# Substitutions in a minibinder against a polyketide synthase dehydratase domain

The target was a polyketide synthase dehydratase domain-containing protein from Xanthomonadales, possibly a single domain of it. Its site was a largely hydrophobic helical surface flanked by loops.

Target sequence: MDFVVDPSHPSLSGHFPGNPIVPGVVLLERVVAAIEQAHGPLSRMRLPQVKFLQPLLPGEAARIEIDGAAPRWRFRVLRGDALLASGDVVAGDAP

Starting 90-residue minibinder: SSLNTYKRLAKIAINVFKEKLKKKGLASEEEIKLLERMIEKLDKAPSKKATHNVLKFVGNKFGDLVERVKKEDDEIILYFLADAIGPENQ

Predicted structure:
């Protein structure tokens, strides 16, 4: 799933003055939305092993890649060939 | 739905932080109660901006503890809180 965070996104105010960077929670929101669109609503969501490796700036094109199936998905957020973030999303009582 | 997901993630971040502080014995009962109140405030938040402001408040109030737990534990959700609070706390 490809996406761009609009420079007007409300999370960017004060993050950071003169140097807007997309907050990690916004990236994770997009990841969870992608999973729920394909696999239905997630219950008791956990996010083990999330890493933020490089920043995403507003206006930059990003891509989400998701592998796996309920109850555990692996995600990557990429800008071109650069890995920006990765981790797992786990639903329910899975370990 | 987008607002609900944002709120769920914010609650996860604060709850993970709270539980790690309890496990490590790093926060007072009063600080734990404050974090619980912030989780309740997230349930009532009417917008992503309001939700993000709660994260910023927690990050500013607990910045030193966020960084300490982050260094001692590799669960990256704690970077989520640090990322929300700005450069002077990174």
């Amino acid at each position: 799933m490809d996406f761009v965070v609009d420079p007007s996104h409300p999370s960017l105010s004060g993050h950071f003055p003169g140097n807007p960077i997309v907050p990690g929670v916004v990236l994770l929101e997009r990841v969870v939305a992608a999973i729920e669109q394909a696999h239905g609503p997630l219950s008791r969501m956990r996010l083990p092993q999330v890493k933020f490796l490089q920043p995403l700036l507003p206006g930059e094109a990003a891509r989400i890649e998701i592998d796996g199936a309920a109850p555990r998905w692996r995600f990557r957020v990429l800008r071109g060939d650069a890995l920006l973030a990765s981790g797992d999303v786990v639903a329910g009582d899975a370990p | 739905s987008s607002l609900n997901t944002y709120k769920r993630l914010a609650k996860i971040a604060i709850n993970v932080f709270k539980e790690k502080l309890k496990k490590k014995g790093l926060a007072s009962e009063e600080e734990i109660k404050l974090l619980e109140r912030m989780i309740e405030k997230l349930d009532k938040a009417p917008s992503k901006k309001a939700t993000h402001n709660v994260l910023k408040f927690v990050g500013n109030k607990f910045g030193d503890l966020v960084e300490r737990v982050k260094k001692e534990d590799d669960e990256i959700i704690l970077y989520f809180l640090a990322d929300a609070i700005g450069p002077e706390n990174q």

All structures and binding outcomes here came from computation, and none was measured.

Target V25, V26, L28 and V32 lined the helix, beside the acidic E29 and E36. One target loop supplied H15, F16 and P23, and another M45, L47, V50 and F52. The binder engaged these mainly through helices 1 and 4, with helix 3 alongside. Each round was compared with the parent sequence, meaning the best design up to that point.

## Round 1: L to A at position 55

Binder L55, in helix 3, had no persistent contact with the target. Alanine was predicted to be tolerated, and the parent was kept. A55 made no lasting contact either, so there was probably little to lose, although binder D83 dropped its backbone hydrogen bond to target H15.

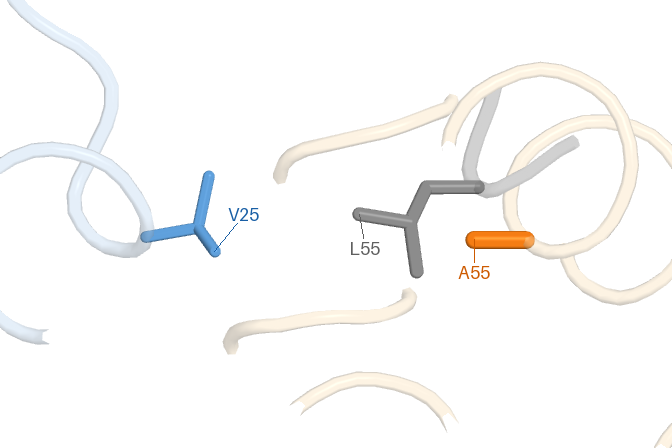
L to A at position 55 near target V25, with the old side chain gray, the new one orange and target residues blue. Only one of the repeated predictions is pictured each time, with dashes for its possible hydrogen bonds; the text goes by what most predictions agree on, which may be fewer bonds.

## Round 2: Y to F at position 6, L to V at position 9, D to E at position 83

In helix 1, binder Y6 lay against target V25, V26 and E29, and binder L9 against V25, L28, E29, M45 and L47. Binder D83, in helix 4, hydrogen-bonded to target H15 and G24. Together the substitutions left predicted affinity about level, and none was retained.

The pose shifted. Binder F6 lost target V26, binder V9 reached only target V25 and L28, and binder E83 rested on target P23 without the old hydrogen bonds. Binder Y79 gained target G24. The individual effects could not be separated.

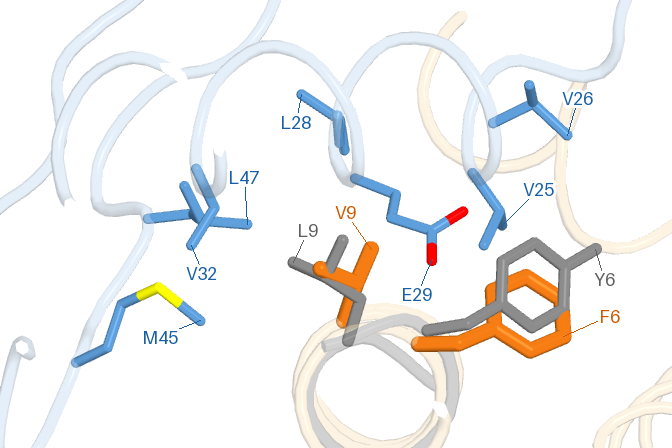
L to V at position 9 and Y to F at position 6, with target V25, V26, L28 and E29.

## Round 3: F to Y at position 80

Binder F80, in helix 4, covered target G24, V25 and L28. Tyrosine scored about level with the parent, which stayed. It kept target V25 and L28 but lost G24, and the added hydroxyl apparently offered nothing useful.

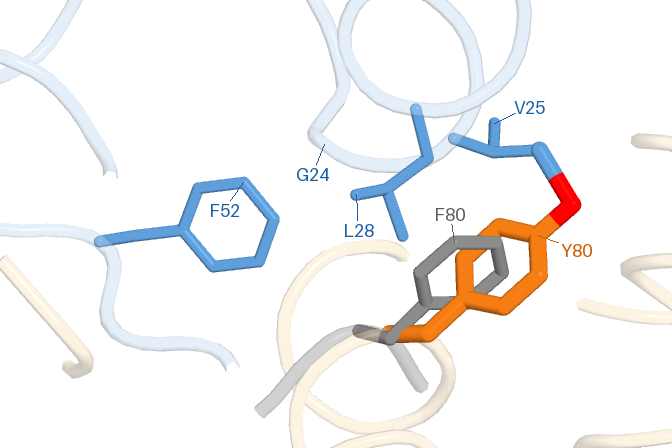
F to Y at position 80, with target G24, V25, L28 and F52.

## Round 4: I to G at position 76

In helix 4, binder I76 leaned on target V50 and K51. The modelled interface improved with glycine, and this variant became the parent. G76 formed a backbone-to-backbone hydrogen bond with target V50, while binder L55 now reached target V25. Removing the branched side chain probably let the main chains approach each other.

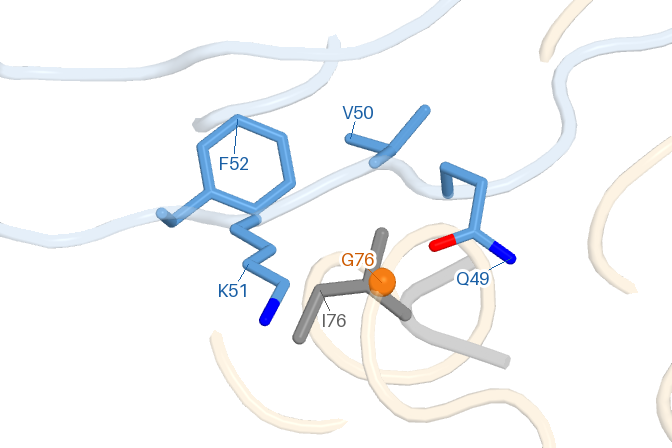
I to G at position 76, with target Q49, V50, K51 and F52.

## Round 5: E to S at position 75

Binder E75, in the loop before helix 4, only grazed target V50. Serine left the modelled interaction essentially unchanged and was not adopted. S75 made a main-chain hydrogen bond with the backbone of target V50, but an added bond did not guarantee a predicted gain.

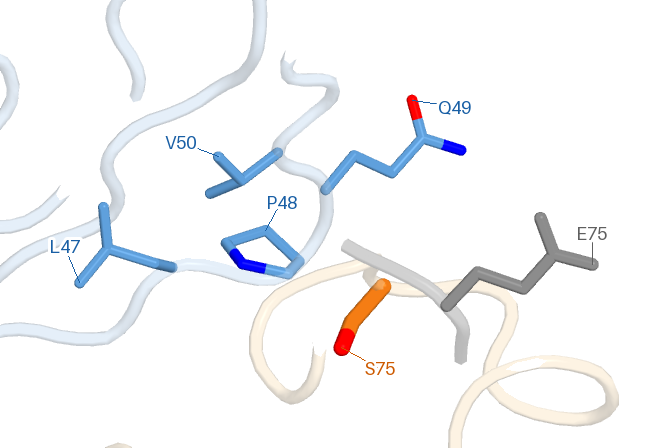
E to S at position 75, with the old binder laid onto the new pose beside target L47, P48, Q49 and V50.

## Round 6: F to V at position 80

Binder F80 by now contacted target F52 as well as G24, V25 and L28. Predicted affinity was much higher with valine, which was carried forward.

V80 packed only against target V25, so the contacts alone did not explain the gain. A compact side chain may have let helix 4 seat more comfortably, which would also fit the lack of benefit from the bulky tyrosine.

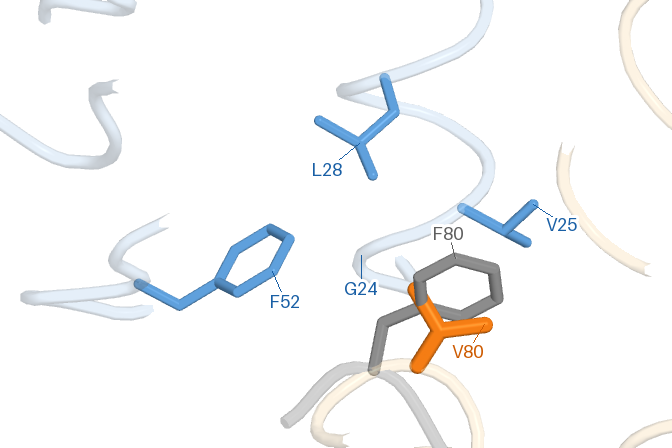
F to V at position 80, with target G24, V25, L28 and F52.

## Round 7: L to V at position 9

Binder L9 spanned target V25, L28, E29, M45 and L47. Valine alone was predicted to be advantageous and entered the parent sequence.

V9 kept target V25, L28 and L47, and binder I77 gained contact with L47 too. The shorter side chain plausibly made room for helix 4 on this hydrophobic patch. In round 2, the accompanying substitutions or the different parent may have masked the benefit.

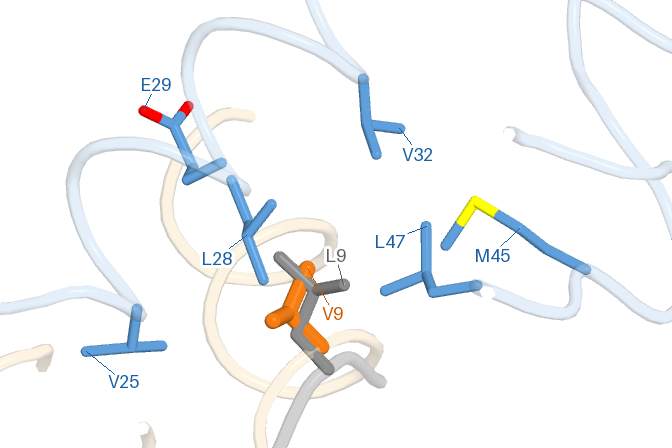
L to V at position 9, with target V25, L28, E29, M45 and L47.

## Round 8: P to K at position 87

Binder P87, in the loop after helix 4, rested on target F16. Predicted affinity hardly moved with lysine, and proline stayed. K87 only brushed target F16, suggesting that this packing contributed little.

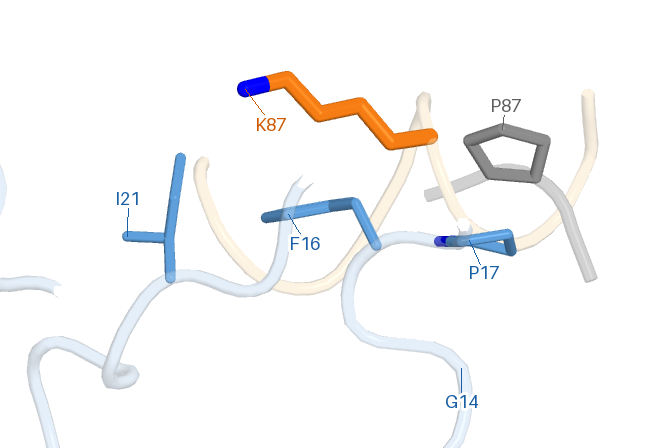
P to K at position 87, with target G14, F16 and P17.

## Round 9: H to T at position 52

From helix 3, binder H52 contacted target P23. Threonine was predicted to be tolerated but was not taken forward. T52 just reached target S11, and binder K56 gained a hydrogen bond to the backbone of target S13, perhaps offsetting the lost packing.

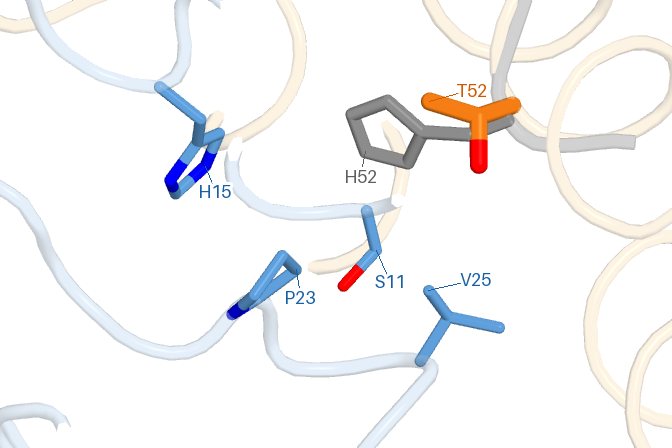
H to T at position 52, with target S11, H15 and P23.

## Round 10: K to I at position 48

Binder K48, in helix 3, had begun in a salt bridge with target E29, but in this parent only skimmed target H9. Isoleucine scored about the same, so the parent stood. I48 met target P10 while binder D74 lost a salt bridge with target K51, changes that may have cancelled.

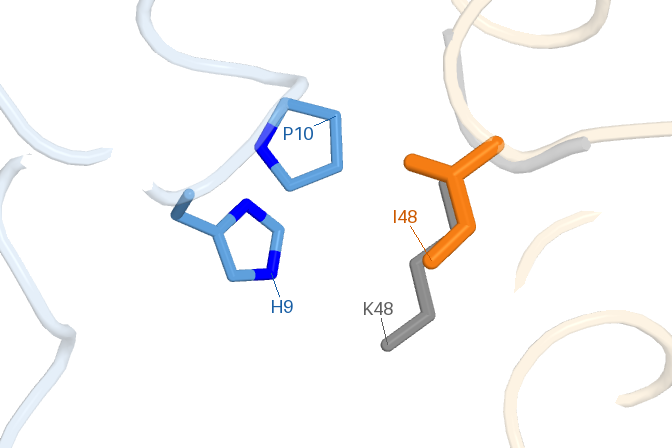
K to I at position 48, with target H9 and P10.

## Round 11: H to T at position 52, A to F at position 84, P to A at position 87

Binder H52 sat against target P23, binder A84 in helix 4 scarcely reached target H15, and binder P87 lay on target F16. The modelled interaction got stronger, and all three substitutions were carried forward.

Binder F84 covered target H15, P23 and V25, binder T52 met target S11, and binder A87 lightly touched target G14, H15 and F16. Binder K56 bonded to the backbone of target S13, and binder E88 gained a main-chain hydrogen bond with target G14 and packing against P17. Binder D74 lost its salt bridge to target K51. A closer fit along the loop around target H15 was the likely benefit, but no single substitution could be credited.

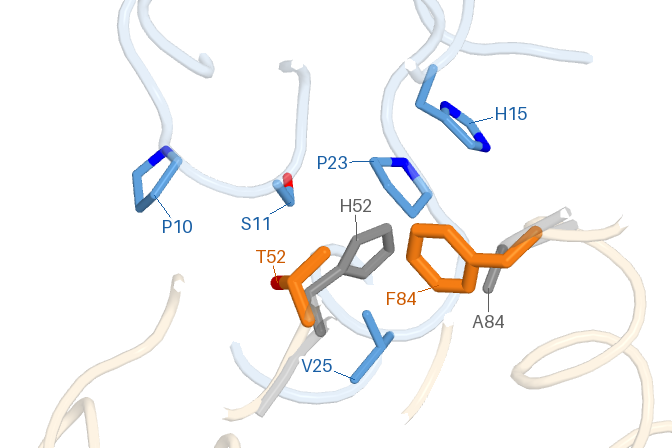
A to F at position 84 and H to T at position 52, with target S11, H15, P23 and V25.

## Round 12: A to S at position 87

Binder A87 made glancing contact with target G14, H15 and F16. With serine the modelled interface held steady, and alanine remained. S87 still grazed target G14 and F16, presumably small enough to leave the fit undisturbed.

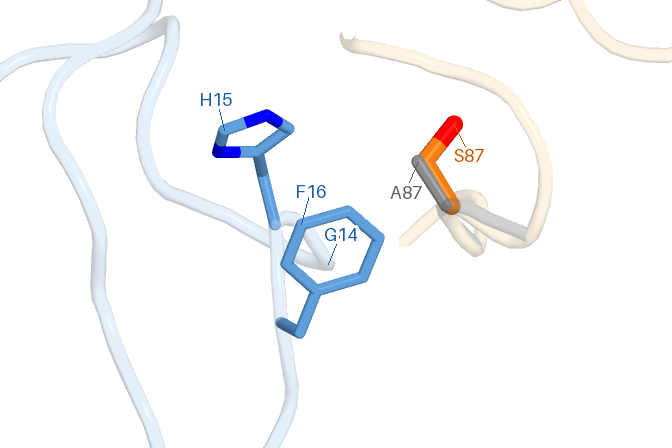
A to S at position 87, with target G14, H15 and F16.

## Round 13: F to N at position 84

The ring of binder F84 lay across target H15, P23 and V25. Asparagine was predicted to be tolerated, leaving the parent in place. N84 hardly reached target H15, while binder Y79 picked up target G24. The ring thus seemed dispensable, which argued against attributing the round 11 gain to its packing alone.

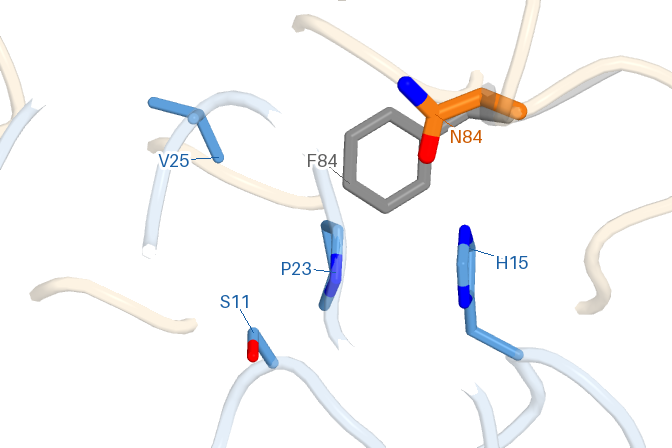
F to N at position 84, with target H15, P23 and V25.

## Round 14: A to H at position 87

Binder A87 sat at the fringe of target G14, H15 and F16. Histidine was predicted to be damaging and was discarded.

H87 pressed against target H15 and F16, and binder Y6 gained target H9. However, binder E88 lost its hydrogen bond with target G14 and its contact with P17, and binder Q90 left target G14. The rigid ring probably displaced the binder's tail in a way that flexible lysine need not.

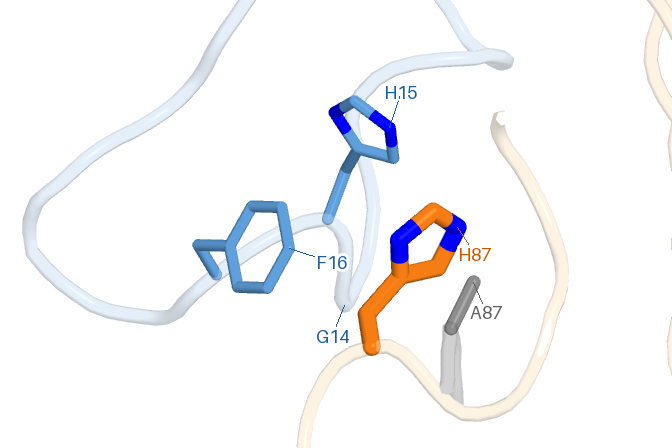
A to H at position 87, with target G14, H15 and F16.

## Round 15: E to L at position 88

Binder E88, in the tail, shared a backbone hydrogen bond with target G14 and lay against P17. Predicted affinity was similar with leucine, and glutamate was kept. L88 preserved both interactions, suggesting that backbone placement mattered more than charge.

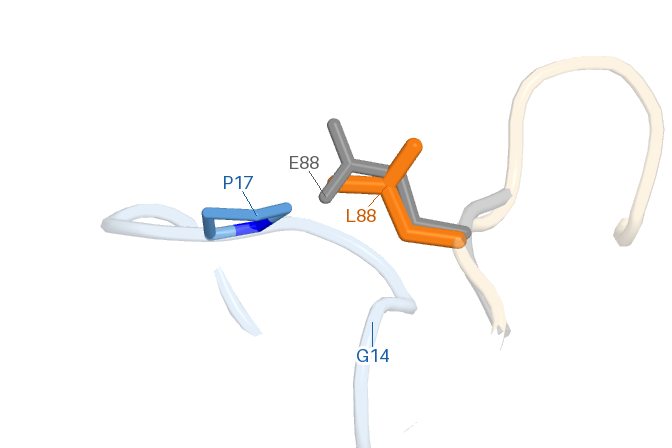
E to L at position 88, with target G14 and P17.

## Round 16: V to L at position 9, T to N at position 52, A to Y at position 87

Binder V9 contacted target V25, L28 and L47, binder T52 met target S11, and binder A87 brushed target G14, H15 and F16. The combination scored below the parent and was dropped.

Binder L9 added target E29, V32 and M45, whereas binder N52 only skimmed target P10 and S11. Binder Y87 bonded to the backbone of target S11 and lay on G14 and H15. Binder L55, K56 and I77 lost target V25, S13 and L47, respectively. Bulk at positions 9 and 87 may have held the binder off, consistent with rounds 7 and 14, though no substitution was isolated here.

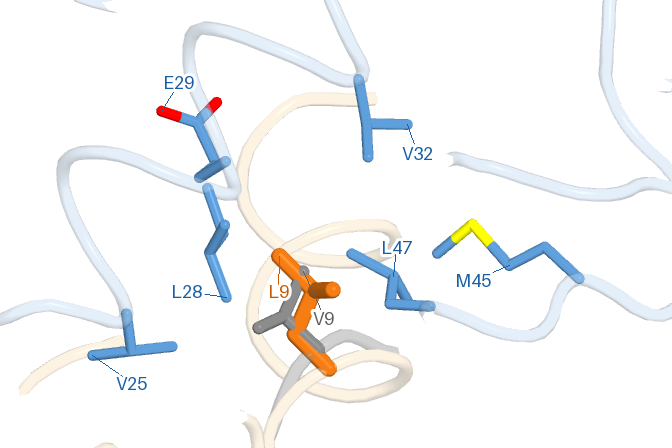
V to L at position 9, with target V25, L28, E29, V32, M45 and L47.

## The final design and what the target wanted

The round 11 variant was the best overall, with predicted affinity far higher than at the start and a confidently modelled interface. It carried V9, T52, G76, V80, F84 and A87.

Final sequence: SSLNTYKRVAKIAINVFKEKLKKKGLASEEEIKLLERMIEKLDKAPSKKATTNVLKFVGNKFGDLVERVKKEDDEGILYVLADFIGAENQ

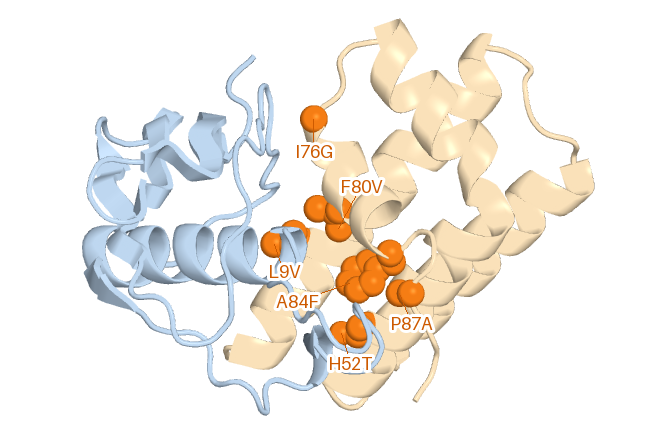
The final complex, with the target pale blue, the binder pale orange and side chains that differ from the start as orange spheres.

The predictions favored compact hydrophobic residues facing the patch around target V25, L28 and L47, specifically valine at binder positions 9 and 80. They also favored glycine over isoleucine at position 76. Binder T5, Y6, I12, L55, I77 and Y79 completed the packing. Polar links ran from binder S2 to target E29, binder R8 to target E36 and L42, and binder D83 to target H15 and G24, although none of these was varied alone.

Along the target loop from S11 to P17, the models favored T52, F84 and A87 as a set, with binder K56 and E88 bonding to the target backbone. Position 87 suited alanine or serine, while positions 84 and 88 accepted both polar and hydrophobic side chains. The predictions argued against leucine at position 9, aromatic residues at 80, and histidine or possibly tyrosine at 87, even though those larger side chains touched more of the target.